User: The target is a DUF2789 domain-containing protein from Pseudomonadota.

Target sequence: MPIHSPEFIERCASFSDLFEQLGLPSSPVQIADFITEHHPLPDEVLLADAPFWSTAQAQFLREQKQLDEPPWAILIDQLSAALRD

Starting binder: SAEHDARILAMVLRSAIHHEAQQAETIEALARLAEKLVEDVYREIKNPDLIKMGLRIVAEIVEKRLKELRAQ

Expert: Every structure and binding outcome discussed here is a computational prediction, not a measurement.

User: Does H19M, in the binder's first helix, compromise recognition of the target?

Expert: Yes, predicted recognition is compromised. H19 lies against target C12, A13 and S14 and hydrogen-bonds to the C12 backbone. Methionine touches the same residues but loses that bond, which probably explains the drop. The starting sequence remains the working design.

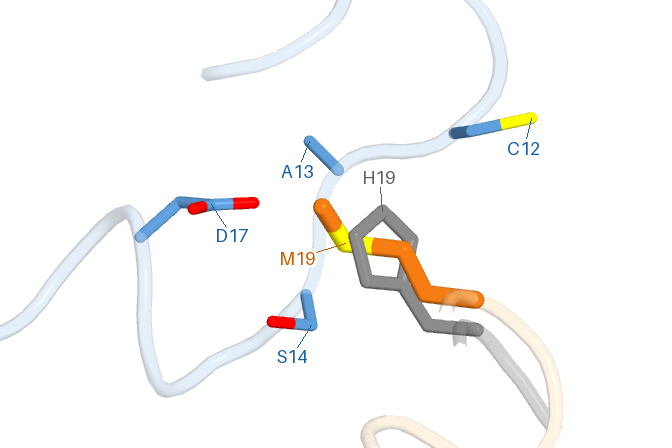
H19M beside target C12, A13, S14 and D17, with the old side chain gray, the new one orange and target residues blue. Only one of the repeated predictions is pictured each time, with dashes for its possible hydrogen bonds; the text goes by what most predictions agree on, which may be fewer bonds.

User: Is the R7K and V12L variant going to bind worse?

Expert: Yes, worse in the predictions, so neither mutation is kept. Lysine loses R7's salt bridge to target D85. Leucine keeps V12's contacts with target P28, I31 and A32 and adds F15. Elsewhere, binder D5 gains a hydrogen bond to target T36, while binder H19 leaves target S14. The lost salt bridge is a plausible cause, but the mutations' effects cannot be separated.

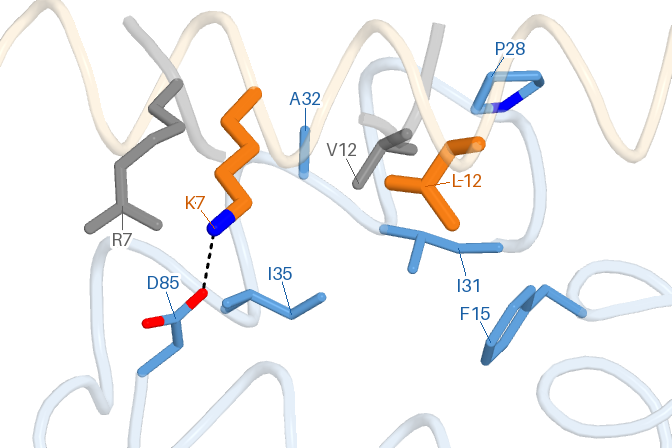
V12L and R7K with target F15, P28, I31, A32, I35 and D85.

User: How does S15N stack up against the working design?

Expert: Far ahead of it in predicted binding. Serine only rests against target F15, whereas asparagine also hydrogen-bonds to that residue's backbone. Its amide seems to have the reach that the short hydroxyl side chain lacks. S15N joins the working design.

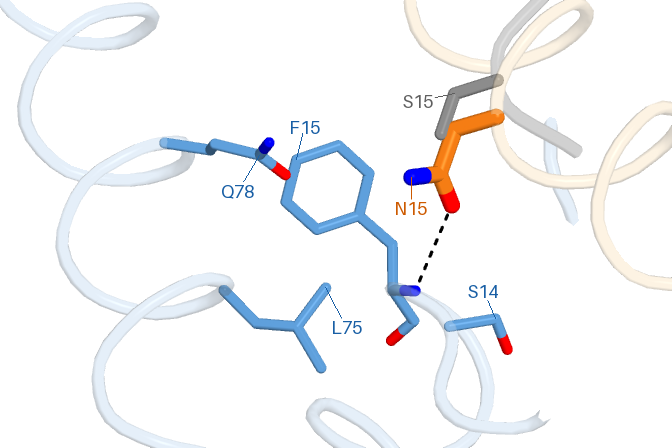
S15N with target S14, F15, L75 and Q78.

User: Does V12I with E44N tend to improve or spoil binding?

Expert: It spoils predicted binding badly, and both are discarded. Isoleucine keeps target P28 and I31 but trades A32 for F15. Binder position 44, in the second helix, only grazes the target before and after. Binder H4 and I8 gain contacts with target D85 and A82, respectively. The larger residue at 12 may fit poorly, though the contacts do not explain so large a loss.

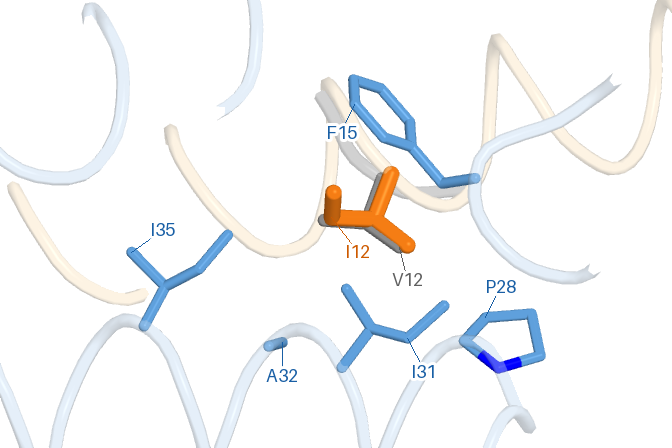
V12I with target F15, P28, I31, A32 and I35.

User: Does D5Y with E25G compromise recognition?

Expert: No, predicted recognition improves, and both enter the working design. D5 only brushes target T36, while tyrosine lies across target A32, D33 and T36 and hydrogen-bonds to D33. Binder V12 loses target A32. Covering this helix face and removing a negative charge near D33 could both help. G25, in a binder loop, has no lasting target contact but may share the credit.

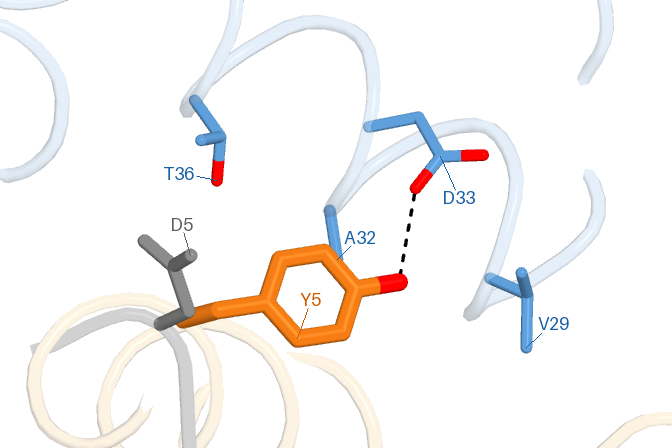
D5Y with target V29, A32, D33 and T36.

User: Is the Y5K and N15Q variant going to bind worse?

Expert: Yes, it is predicted to be far worse and is dropped. Lysine forms a salt bridge with target D33 but gives up the ring's coverage of target A32 and T36. Glutamine retains asparagine's contact and backbone hydrogen bond with target F15. The missing ring is the more visible loss, although the longer amide could also be strained.

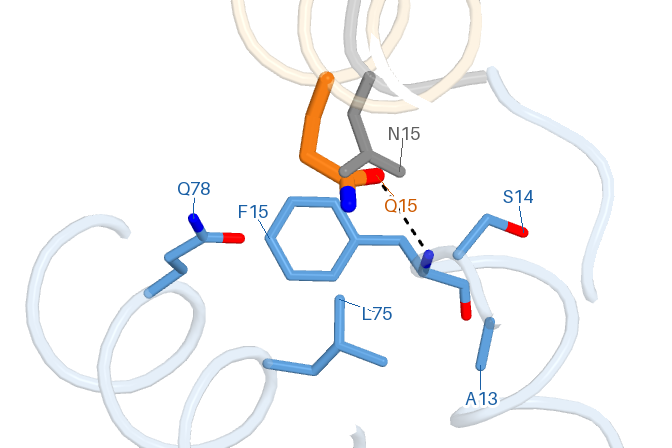
N15Q with target A13, S14, F15, L75 and Q78.

User: How does I8Y with Q23N compare with the working design?

Expert: Far behind in predicted binding, so neither stays. I8 nestles against target A32 and I35. With tyrosine, the binder docks differently, and the ring meets target C12, P28, I31 and A32. Binder position 23 makes no stable contact either way, which suggests the ring is too bulky for the original site.

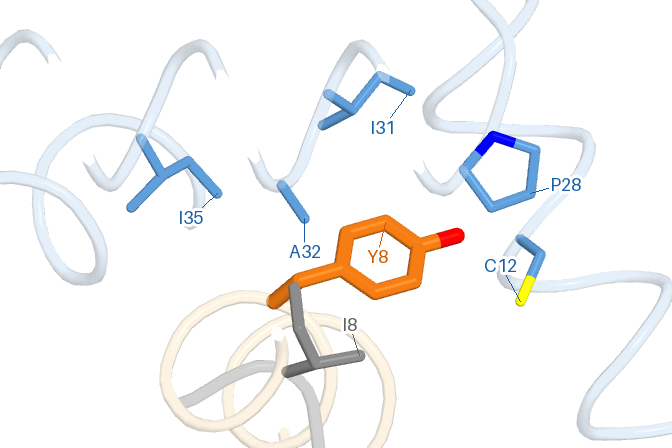
I8Y with target C12, P28, I31, A32 and I35.

User: Do R7L and Q23W improve or spoil binding?

Expert: They tend to spoil it in the predictions and are not retained. Leucine cannot replace R7's salt bridge to target D85. Tryptophan reaches target C12, where Q23 had no steady partner, but the pair still falls short. Both variants that remove R7 do worse, suggesting its bridge is useful, though each carries a second mutation.

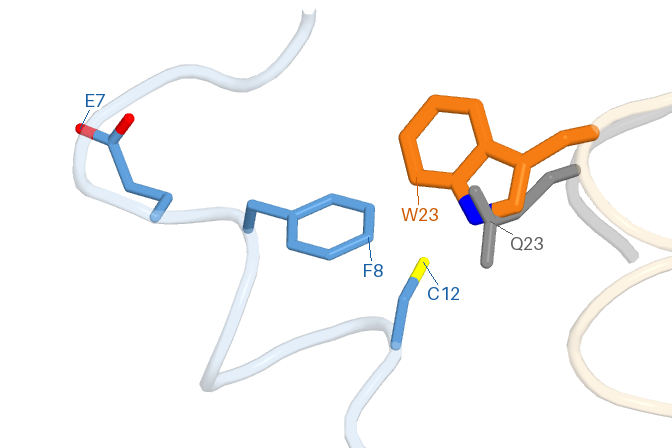
Q23W with target E7, F8 and C12.

User: Does A16V with E39G compromise recognition?

Expert: No, modelled recognition improves, and the working design takes both. Binder A16 scarcely reaches target P28, while valine sits against both P28 and target S16, plausibly filling a small gap at the interface. Position 39, in the binder's second helix, has no consistent target contact before or after, but an indirect contribution remains possible.

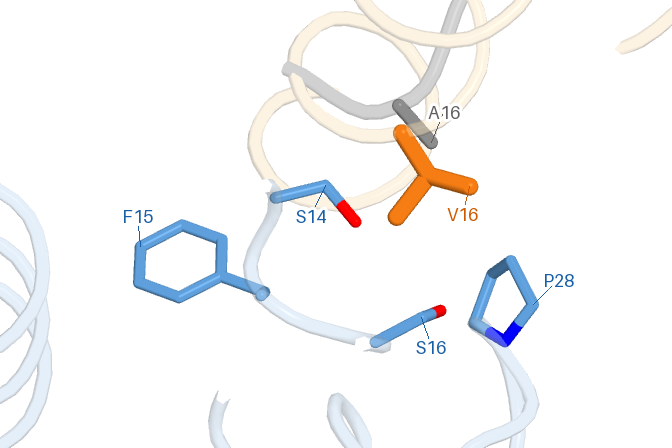
A16V with target S14, F15, S16 and P28.

User: Is I8Y on its own going to bind worse?

Expert: Yes, far worse by prediction, so I8 stays. The binder again adopts another pose, with tyrosine against target P28, I31 and A32 and away from I35. This mutation is damaging even without Q23N, supporting the idea that the site beside target A32 and I35 cannot accommodate the ring.

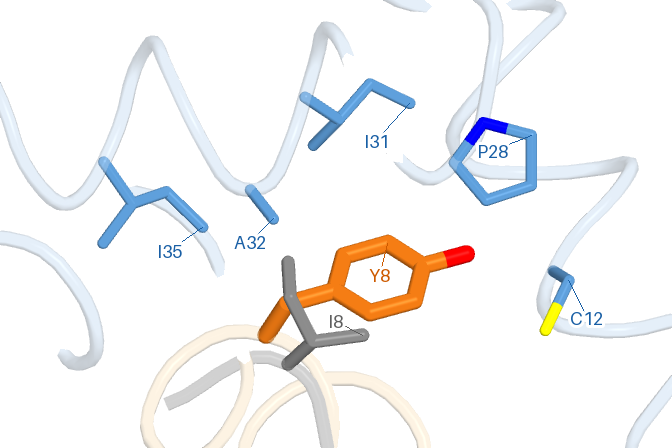
I8Y with target C12, P28, I31, A32 and I35.

User: How does Y5F stack up against the working design?

Expert: Roughly level in predicted binding, and Y5 stays. Phenylalanine still covers target A32 and D33 but loses T36 and the hydrogen bond to D33. Binder H4 also loses its bond to the target D85 backbone, and binder V16 leaves target S16, while binder L9 gains target P28. The ring apparently matters more than its hydroxyl.

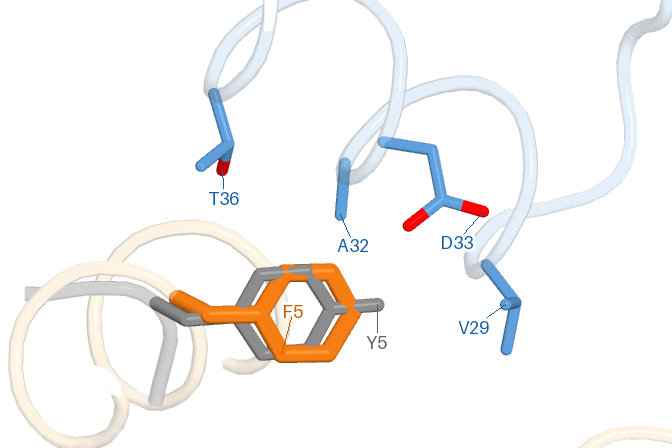
Y5F with target V29, A32, D33 and T36.

User: Does L9H with H19F tend to improve or spoil binding?

Expert: It spoils predicted binding severely and is set aside. The binder takes a different pose. L9 lay against target V29 and A32, whereas histidine contacts A32 and D33 and hydrogen-bonds to D33. In the working design, H19 touches target C12, A13 and S14 and hydrogen-bonds to target D17; phenylalanine keeps only S14. Losing either the hydrophobic contact at 9 or the polar anchor at 19 could be responsible.

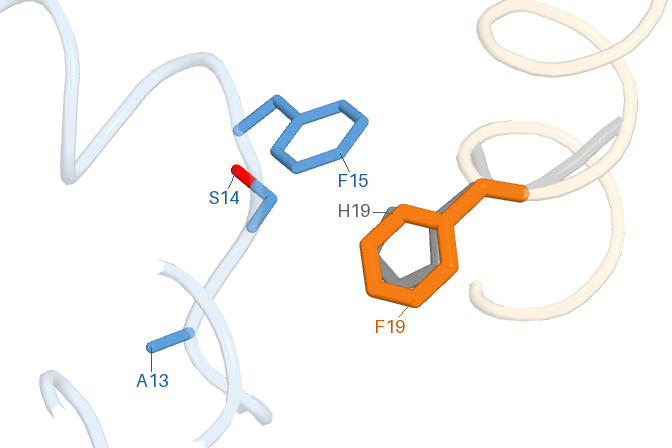
H19F with target A13, S14 and F15.

User: Does G25A with R65L compromise recognition?

Expert: Yes, predicted recognition is heavily compromised, and neither is kept. These positions, in the binder's loop and third helix, have no lasting target contact before or after. Binder L37 gains target P28 and binder V16 loses target S16, which hardly explains the result. An effect on the binder's own fold is possible.

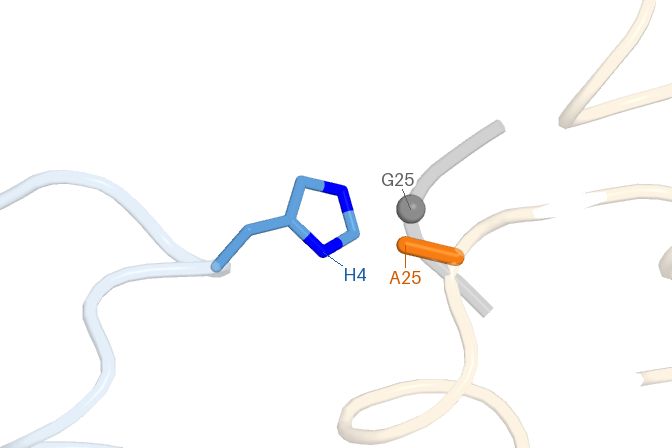
G25A with target H4.

User: Is the N15L variant going to bind worse?

Expert: Yes, the prediction is far worse, so N15 stays. Leucine still touches target F15 but loses target S14 and the hydrogen bond to the F15 backbone. Binder V12 gains target F15, and binder V16 loses target S16. Since leucine is close to asparagine in size, the missing polar amide is the likely cause.

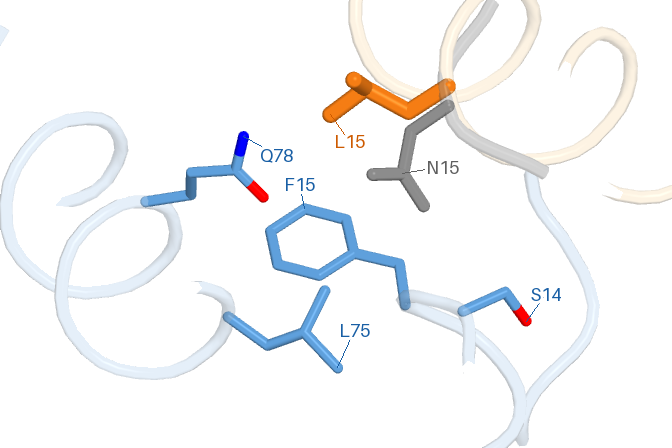
N15L with target S14, F15, L75 and Q78.

User: Where does I8L with N15R stand against the working design?

Expert: Far behind on predicted binding, and both are dropped. The binder shifts, with residue 8 moving from target A32 and I35 to T36 and H39. Arginine leaves target S14 and F15 for A82 and a salt bridge with D85. Binder H4 loses target H39 and the D85 backbone, and binder H19 loses target C12. The new bridge apparently cannot make up for the displaced anchors.

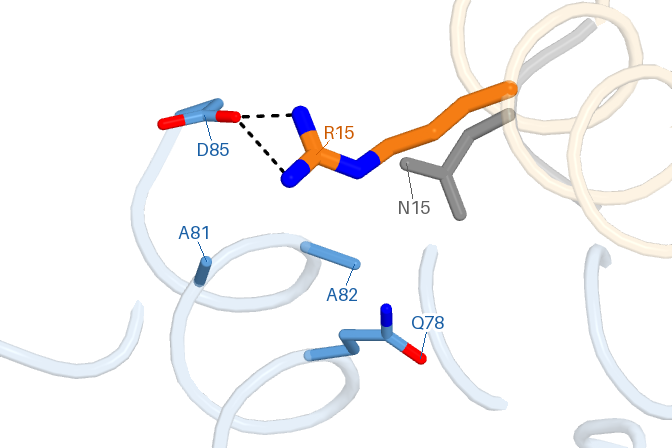
N15R with target Q78, A81, A82 and D85.

User: Do L9P and E44S improve or spoil binding?

Expert: They greatly spoil predicted binding, and neither is carried forward. L9 contacts target V29 and A32, while E44 only skims target S27, P28 and V29. The variant cannot be placed reliably, so its contacts are unknown. Proline lacks the backbone NH that helical hydrogen bonding needs, and probably disrupts the binder's first helix.

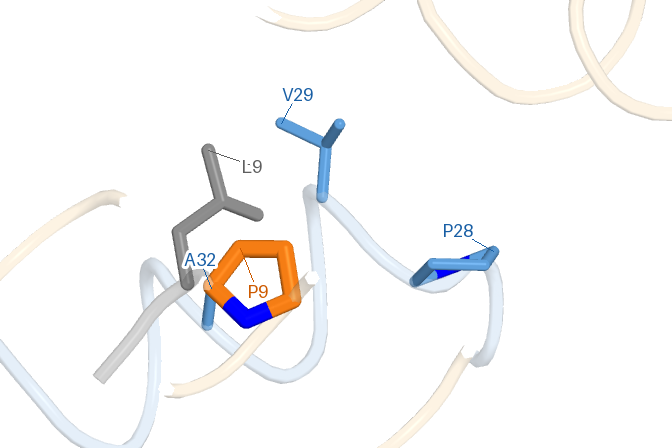
L9P with target P28, V29 and A32.

User: Does A24G compromise recognition?

Expert: Yes, sharply in the predictions, so A24 stays. Neither residue at this binder loop position holds a target contact. Even so, binder V16 loses target S16 and P28, and binder H4 loses its bond to the target D85 backbone, while binder L9 gains P28. Glycine may loosen the turn that positions the first helix.

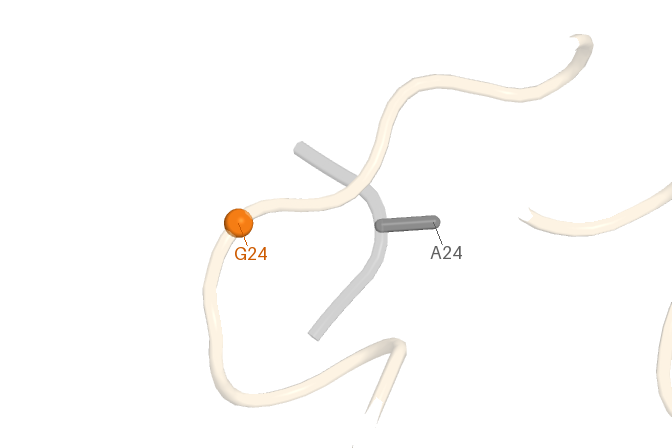
A24G, with no target residue near enough to be drawn.

User: Is the L13I and N15G variant going to bind worse?

Expert: Yes, it is expected to bind far worse, and the working design is unchanged. Isoleucine preserves L13's contact with target P28. Glycine loses target F15 and its backbone hydrogen bond, and only grazes target S14. As with N15L, binder V12 gains target F15 and binder V16 loses target S16. Removing the amide is the likelier cause, though L13I may contribute.

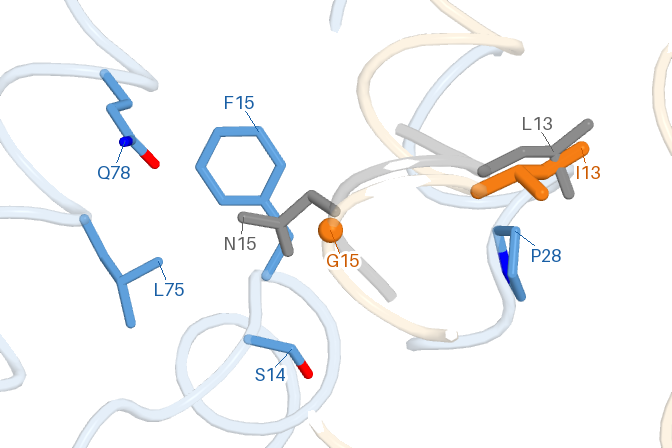
N15G and L13I with target S14, F15, P28, L75 and Q78.

User: Which design is best overall?

Expert: The one carrying D5Y, S15N, A16V, E25G and E39G. Its predicted binding is far better than the starting binder's, and its interface is modelled with confidence.

Final binder: SAEHYARILAMVLRNVIHHEAQQAGTIEALARLAEKLVGDVYREIKNPDLIKMGLRIVAEIVEKRLKELRAQ

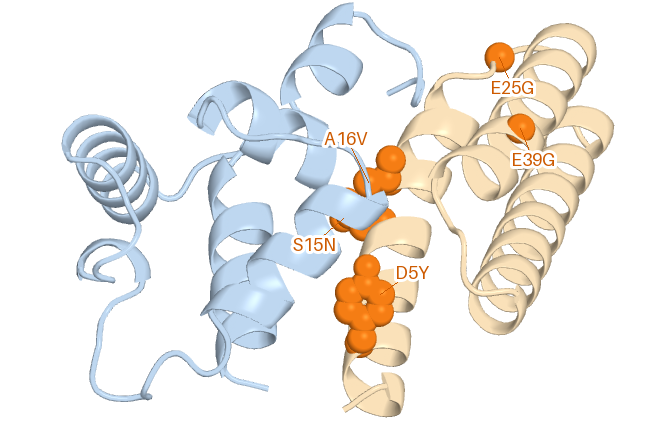
The final complex, with the target pale blue, the binder pale orange and side chains that differ from the start as orange spheres.

User: What does this target want from a binder?

Expert: The predictions favor a single helix carrying the interface, with a hydrophobic middle and polar anchors. Binder I8, L9, V12, L13 and V16 cover the target patch formed by P28, V29, I31, A32 and I35, while binder M11 meets target F15. An aromatic ring at binder position 5, tyrosine or phenylalanine, suits target A32 and D33.

The clearest gain comes from asparagine at binder position 15, hydrogen-bonded to the target F15 backbone. Histidine is favored at 19, beside target C12, A13, S14 and D17. Binder H4 meets target H39 and the D85 backbone. R7 appears worth keeping, although its salt bridge to target D85 is not among the final model's steady contacts.

The predictions disfavor tyrosine at binder position 8, leucine at 15, methionine at 19 and glycine at 24. Paired mutations also argue, less firmly, against enlarging V12, placing proline or histidine at 9, or trading the binder's established contacts for a new salt bridge.